Reshaping a minibinder against a Sel1 repeat protein

The surface this binder covers has two main parts: a long helix near the target's N-terminus, lined with leucine, valine and isoleucine, and a neighbouring group of helices and loops where aromatic rings lie among lysines and arginines. The target is a Sel1 repeat family protein from an unclassified Idiomarina, possibly just one domain of it, and the binder is a 65-residue chain with three helices.

Target sequence: MSRNDINQWQTDLLARVDSLIATLQQQPALTVESVDDKRPDQRPSVAKRAKYHYVKAAECYQDTPFRAAKHFRRAAMLGHSKSMRFLGQMYQTGEHLPQSDFHAFAWILLASKAGDSQASDMLDALKQRLTTVLIIAAARLAAERFEQMCDID

Starting binder sequence: MSVEEAKRELLSLFIELIGMYLLTGDSRNLDKMFKIMDYVMADDDMDEEFYKELMKLYDKYIVNN

A model of the two together, with the target as the first chain:
């Protein structure tokens, strides 16, 4: 297999991933009716929506911890720094999520940038367990999530 | 597309990304693996078992290889 064949195969593969995710994201979401029916000035603030998901995560943490993790993620994507740290801790320990220092670092980096002082203390320990390639990739992931947060209405 | 069809397509692409990353070392493949994992975590219909399957493949071939 030539290098040109590999490069073309990779380019096609990367595009197929983006196309599939875009297609899936165009399918109706369960929450569309409650949000879409409200005028922008009548929607709960970003902060109130973030708190709602944070509380929902706490409510279901004991019985359905994976669903709680999804709620923590929703709160985190709305800018809730404590939820970013909790997700990072769940990934770091492997409690209720598969253990991943990479995913922990990506969320903890965001929490630290959002002003969570406990998150700042965690970063050096996580770096010790990650390769340079994975640290850079995690920083790219964190930046991509931050850009998505900035687009939230 | 049904949830089960989506899981099969996402898994197939995830495996191809692992292979391409191991072949080329190009971090764009790694970035797309994380994009798939992020989508699965964000979507209400994607289950824990599928998320764990993706994370297990990632751990085996990327972290521990």
């Amino acid at each position: 297999m030539s290098r040109n064949d590999i490069n073309q195969w990779q380019t096609d593969l990367l595009a197929r991933v983006d196309s599939l995710i875009a297609t899936l994201q165009q399918q109706p979401a369960l929450t569309v009716e409650s949000v879409d029916d409200k005028r922008p000035d009548q929607r709960p603030s970003v902060a109130k929506r973030a708190k709602y998901h944070y509380v929902k995560a706490a409510e279901c943490y004991q019985d359905t911890p994976f669903r709680a993790a999804k709620h923590f993620r929703r709160a985190a994507m709305l800018g809730h720094s404590k939820s970013m740290r909790f997700l990072g801790q769940m990934y770091q320990t492997g409690e209720h999520l598969p253990q991943s220092d990479f995913h922990a670092f990506a969320w903890i980096l965001l929490a630290s940038k959002a002003g969570d002082s406990q998150a700042s203390d965690m970063l050096d320990a996580l770096k010790q367990r990650l390769t340079t390639v994975l640290i850079i990739a995690a920083a790219r992931l964190a930046a991509e999530r931050f850009e998505q947060m900035c687009d939230i209405d | 597309m049904s949830v089960e069809e989506a899981k099969r397509e996402l898994l197939s692409l995830f495996i191809e990304l692992i292979g391409m990353y191991l072949l080329t070392g190009d971090s764009r493949n790694l970035d797309k693996m994380f994009k798939i994992m992020d989508y699965v975590m964000a979507d209400d219909d994607m289950d824990e078992e599928f998320y764990k399957e993706l994370m297990k493949l990632y751990d085996k071939y990327i972290v521990n290889n």

All structures and binding effects described here come from computational prediction, and none has been measured. Each round alters the working design, the best binder so far, and is judged against it.

Round 1 makes the change F34->Y in the binder's second helix, where the phenylalanine rests against target F102, H103 and L141. Modelled against the target, the variant loses affinity and is set aside. The tyrosine keeps F102 and L141 but loses H103, perhaps because its hydroxyl makes the side chain too long for the site.

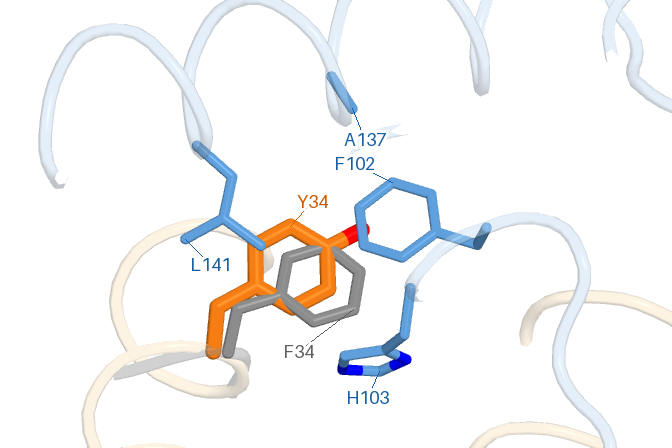
F34->Y beside target F102, H103 and L141, with the old side chain in gray, the new one in orange and target residues in blue. Dashes in these pictures mark polar contacts in a single prediction; only those that persist from model to model count as bonds in the text.

Round 2 combines L17->Q and Y39->D. Binder L17, in the first helix, touches target L13 and V17, while Y39, in the second, lies against target L24 and Q25. Carrying both, the binder is predicted to be greatly impaired, and the pair is dropped. Neither new residue holds a steady contact, the binder shifts, and its M1 comes away from the target. Both changes put polar groups against a largely nonpolar helix face, a likely cause, though their shares cannot be separated.

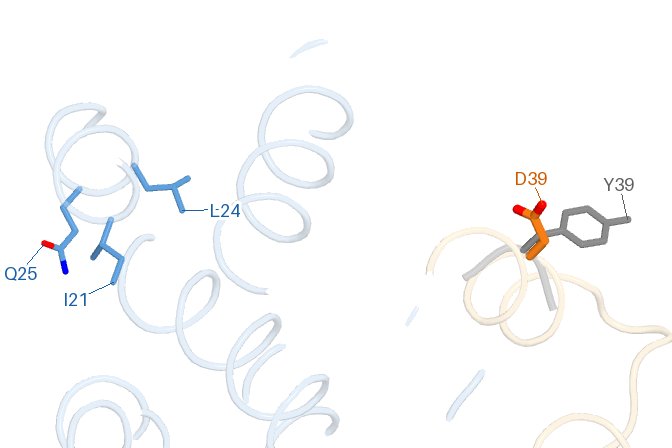
Y39->D with target I21, L24 and Q25.

Round 3 tries S27->T at the start of the second helix, where the serine hydrogen bonds to target R140. In predicted binding this is an improvement, and T27 enters the working design. Threonine keeps the hydrogen bond, and binder M55 gains a contact with target S100. The added methyl group may steady the local structure, but the contacts offer no clear explanation.

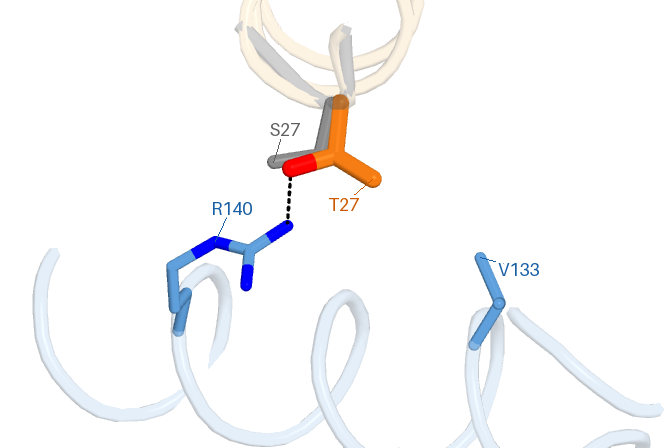
S27->T with target V133 and R140.

Round 4 makes L30->I in the second helix, at a leucine that only grazes target V133 and L134. The computed affinity falls steeply, so leucine stays. Isoleucine has no steady target contact, and binder M55 loses target S100. These small differences hardly account for the drop; branching next to the backbone may disturb the helix or the binder's own packing.

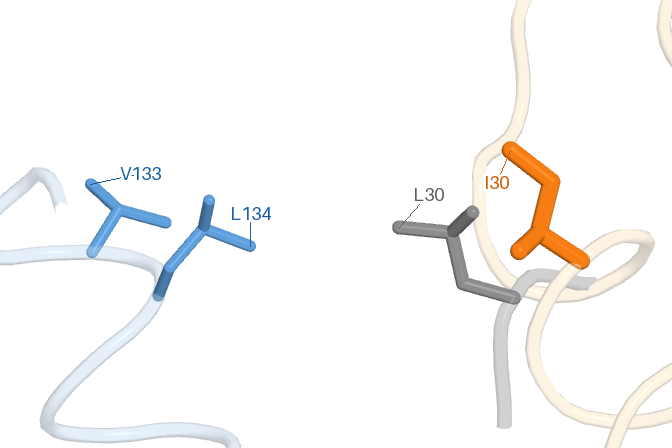
L30->I with target V133 and L134.

Round 5 tests K32->R. This second-helix lysine lies along target L14, V17 and D18 and forms a salt bridge with D18. The prediction is a loss in affinity, and lysine is retained. Arginine makes the same contacts, with only the link from binder M55 to target S100 missing, so the cause is unclear. Preserving a charge need not preserve the fit.

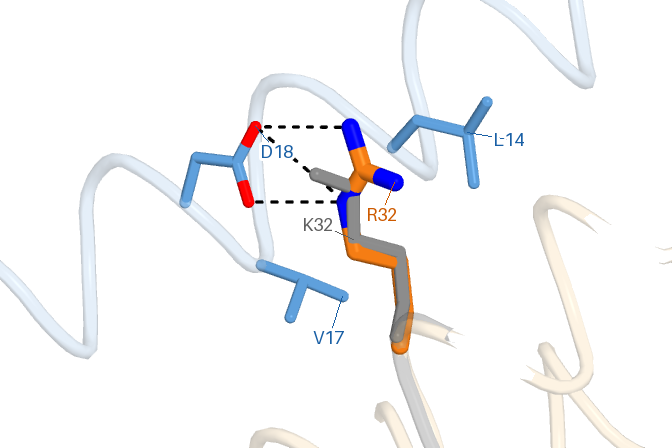
K32->R with target L14, V17 and D18.

Round 6 introduces Y51->I in the third helix. The tyrosine nestles against target F66, Y91 and P98 and hydrogen bonds to Y91. With isoleucine, modelled binding is far weaker, and the change is rejected. Of those partners only F66 remains, and several contacts elsewhere rearrange. A short aliphatic side chain probably cannot span this site as the ring does, and it has no hydroxyl to offer Y91.

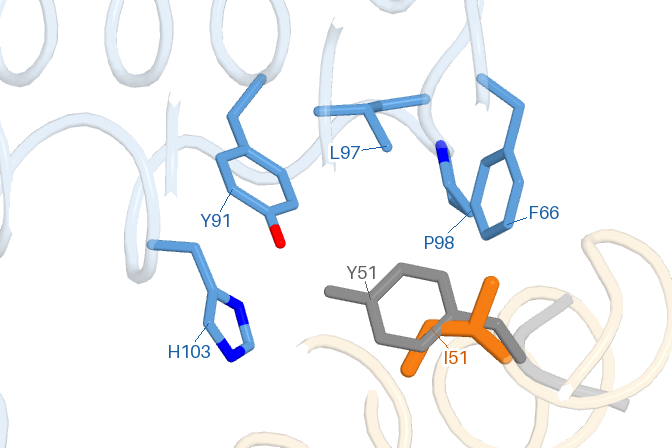
Y51->I with target F66, Y91, P98 and H103.

Round 7 pairs F34->H with D59->N. In the working design, binder F34 touches target F102 and H103, and D59, in the third helix, just brushes target Q99. The pair is a predicted step forward, and both changes are kept. H34 lies against F102 and L141, N59 hydrogen bonds to the backbone of Q99, and binder K52 gains target P98. An amide can donate a hydrogen bond where a carboxylate cannot, which may help, but this round cannot divide the credit.

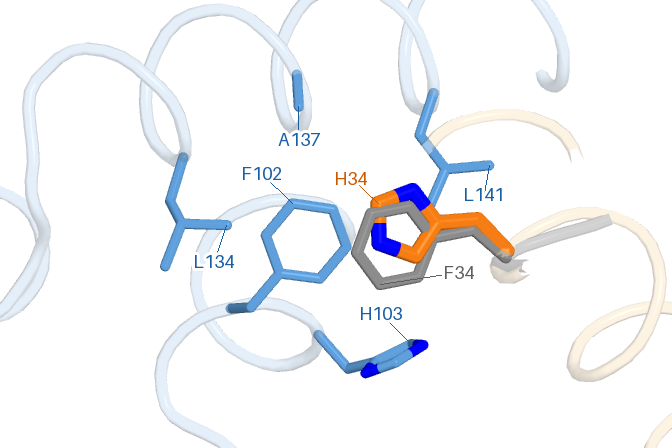
F34->H with target F102, H103 and L141.

Round 8 makes M20->S in the first helix, where methionine covers target W9, Q10 and L13. The expected affinity hardly moves, and the working design keeps methionine. Serine touches only W9, which suggests that the other two contacts contribute little.

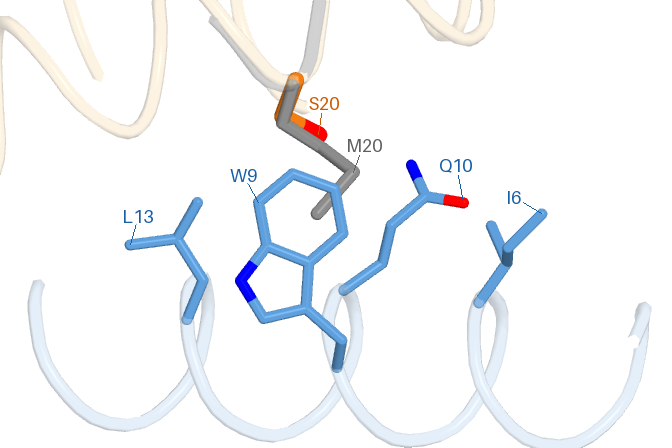
M20->S with target W9, Q10 and L13.

Round 9 tries E16->Q, also in the first helix. The glutamate leans on target L13 and forms a salt bridge with target R16. The variant shows a computed gain in affinity and becomes the working design. Glutamine keeps L13 but gives up the salt bridge, and binder M20 loses its own contact with L13. Possibly, placing a charge beside the nonpolar leucine costs more than the ion pair repays.

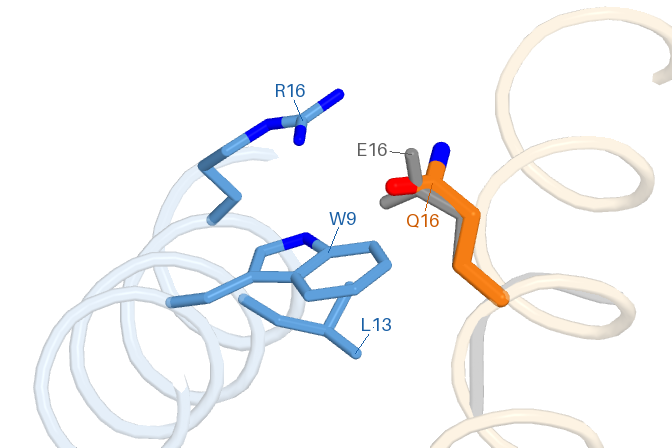
E16->Q with target W9, L13 and R16.

Round 10 combines E9->L and D43->E. Binder E9, in the first helix, scarcely reaches target L20, and D43, in the loop after the second helix, makes a backbone hydrogen bond to target K70. Predicted binding is essentially unchanged, so neither is adopted. L9 now sits against L20, with no evident net benefit. E43 keeps the bond to K70, as suits an interaction made through the main chain.

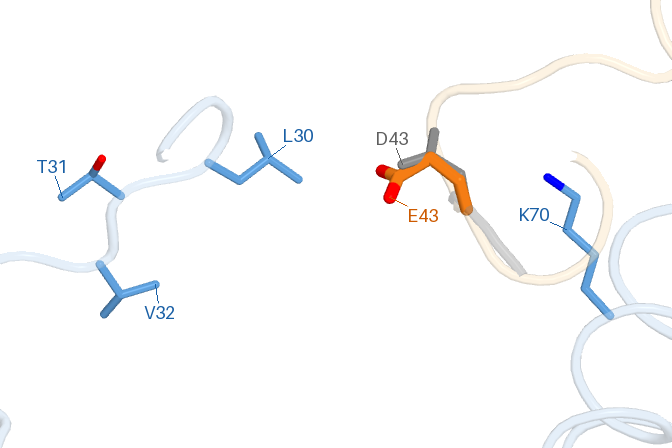
D43->E with target L30, T31, V32 and K70.

Round 11 tests M37->Q, at a second-helix methionine that rests on target H103. In modelled binding this is neither a gain nor a loss, and methionine stays. Glutamine hydrogen bonds to H103, while binder K52 loses target P98 and binder M55 loses target Y91 and S100. The new bond and the lost packing may roughly cancel.

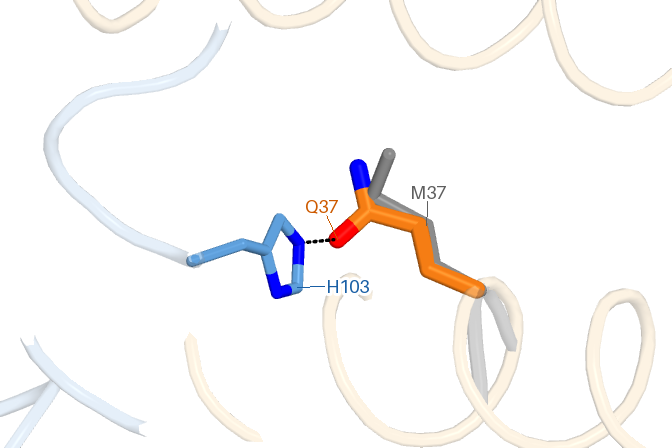
M37->Q with target H103.

Round 12 makes Q16->D, replacing the binder glutamine that touches target L13. The predicted affinity moves downward, and glutamine is kept. Aspartate still touches L13, and binder M20 regains it, but no salt bridge forms with target R16. Both acids have now fared worse than glutamine, suggesting that negative charge is unwelcome here; aspartate is also a poor helix former.

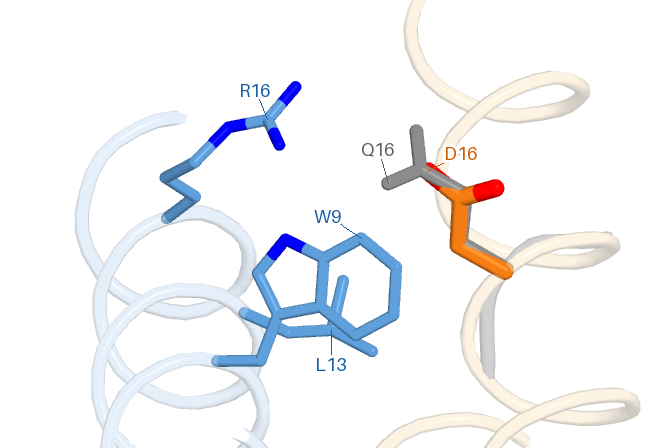
Q16->D with target W9, L13 and R16.

Round 13 reverses a charge with D44->K. This loop aspartate forms a salt bridge with target R74 but also sits near the like-charged target E33. The model gives no real change in affinity, and aspartate remains. Lysine only skims target A29, T31 and K70, and binder A42 loses its backbone hydrogen bond to R74. Relief from repulsion may offset the lost attractions.

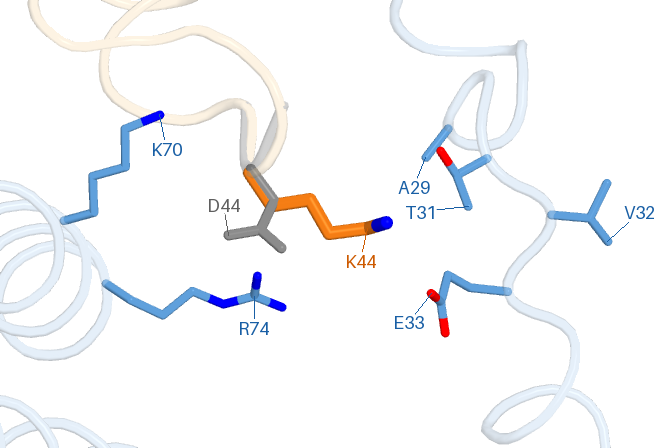
D44->K with target A29, T31, E33, K70 and R74.

Round 14 introduces D31->W in the second helix, where aspartate forms a salt bridge with target R140. Carrying tryptophan, the binder is predicted to bind less well, and the change is discarded. The ring lies against target A137 and R140, and binder Y58 gains target F102, but the added packing apparently does not make up for the ion pair.

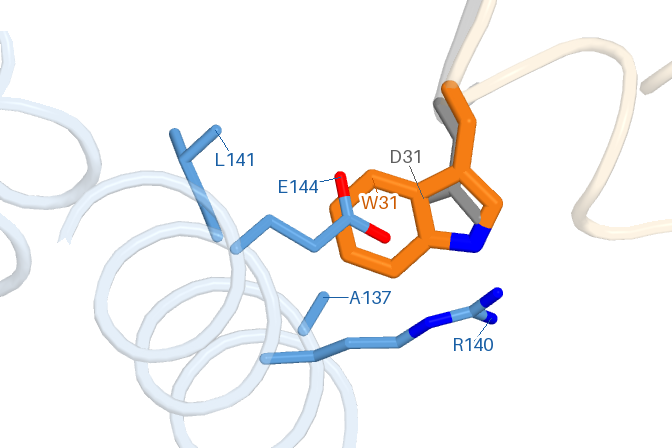
D31->W with target A137, R140 and L141.

Round 15 pairs N29->S with E48->T. Binder N29, in the second helix, hydrogen bonds to target Q10, and E48, in the third, touches target F66. Computed binding comes out level, and the working design stands. Both smaller residues keep those contacts. Binder T24 and D26 lose their hydrogen bonds to Q10 while M41 gains target R73, so the network around Q10 seems to have some slack.

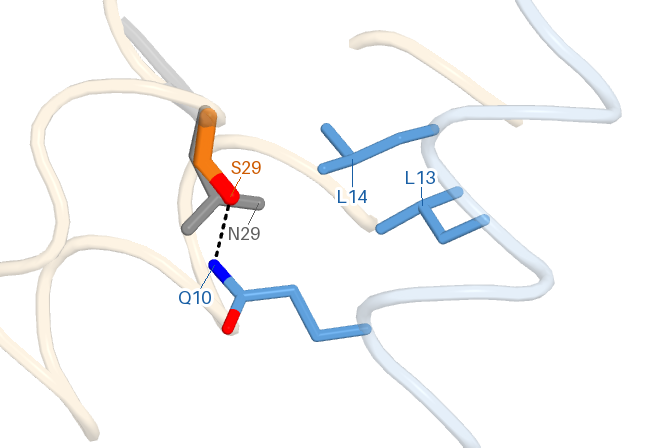
N29->S with target Q10, L13 and L14.

Round 16 tries M55->I in the third helix, where methionine reaches target Y91, P98, S100 and H103. The expected affinity holds about steady, and methionine is retained. The shorter isoleucine keeps only P98 and S100, but new contacts from binder M41 to target R73 and from binder Y58 to target F102 may compensate.

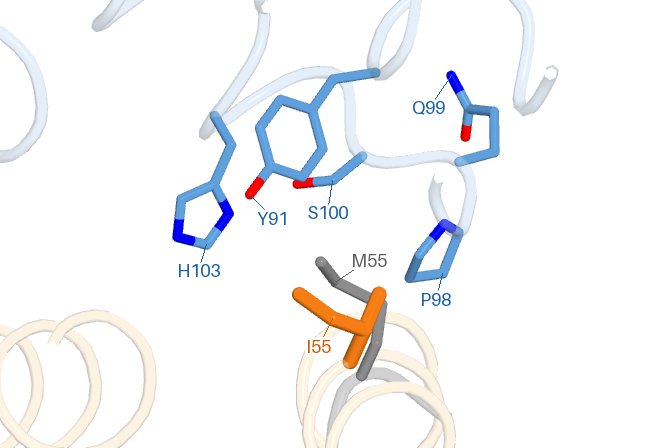
M55->I with target Y91, P98, S100 and H103.

Round 17 makes Q16->M, again at the binder glutamine beside target L13. The variant has much the same predicted affinity and is not taken up. Methionine touches L13 just as glutamine does. Two uncharged side chains thus perform alike, supporting the idea that avoiding an acid matters more here than being hydrophobic.

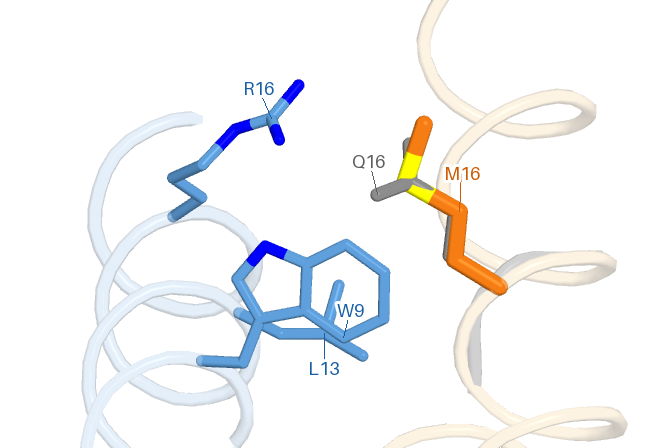
Q16->M with target W9, L13 and R16.

Round 18 restores the original ring with H34->F, where the binder's histidine touches target F102 and L141. Modelled binding is about unchanged, so histidine stays. Phenylalanine contacts F102 and H103, and binder M41 gains target R73, while binder K52 loses target P98 and N59 loses its bond to target Q99. The tie hints that D59->N drove the gain in round 7, though doubt remains, since that bond disappears here without a net penalty.

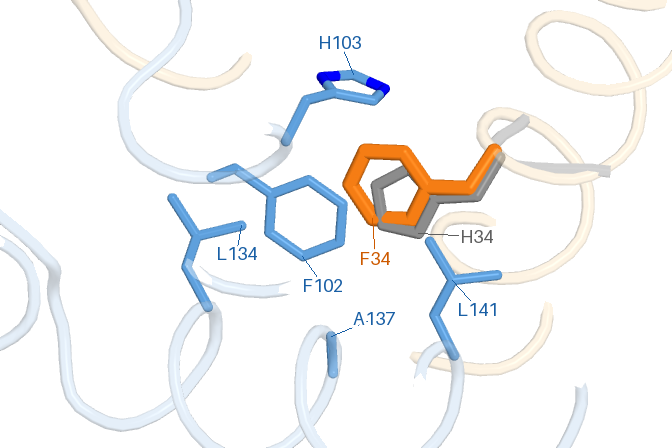
H34->F with target F102, H103 and L141.

Round 19 combines L17->I and T27->Y. Binder L17 sits against target L13 and V17, and T27 by now only grazes target V133 and R140. The pair is a step backward in predicted binding and is left out. I17 keeps both contacts, and Y27 reaches target F102, L134 and A137. Nearby, binder D31 trades its salt bridge with target R140 for a hydrogen bond to H103, H34 moves from F102 to Y91 and P98, and R28 loses target L14. The bulky tyrosine may displace the second helix, but neither change was tested alone.

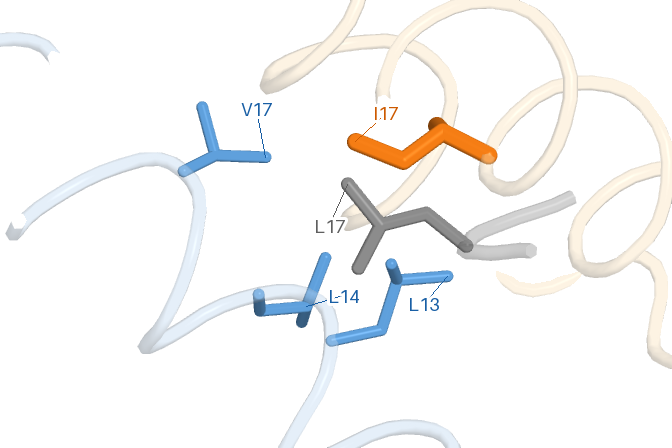
L17->I with target L13, L14 and V17.

The best design overall is the one reached in round 9, carrying E16->Q, S27->T, F34->H and D59->N. It is predicted to bind far better than the starting binder, with a confidently modelled interface.

Final binder sequence: MSVEEAKRELLSLFIQLIGMYLLTGDTRNLDKMHKIMDYVMADDDMDEEFYKELMKLYNKYIVNN

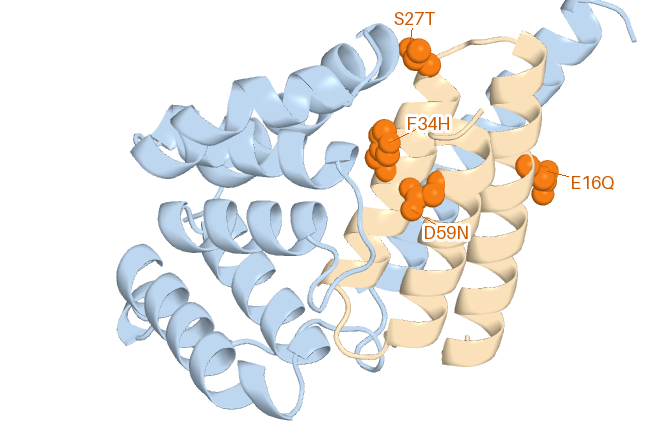
The final complex, with the target in pale blue, the binder in pale orange and the side chains that differ from the start as orange spheres.

Against this target, the predictions favor nonpolar cover along the N-terminal helix, from target L13 to L24, supplied by binder L10, L13, L17 and Y39, with an uncharged residue at binder position 16. They favor tyrosine at binder position 51 to span target F66, Y91 and P98, and histidine or phenylalanine at 34 against target F102. Binder D31 is best kept paired with target R140, and K32 with target D18. Leucine is preferred at binder position 30, threonine at 27 and, less certainly, asparagine at 59, while positions 20, 37, 44 and 55 each tolerate a substitution.

The predictions argue most strongly against isoleucine at binder position 30 or 51, and against making 17 and 39 polar together. They also disfavor an acid at 16, tryptophan at 31, arginine at 32, tyrosine at 34, and isoleucine at 17 combined with tyrosine at 27.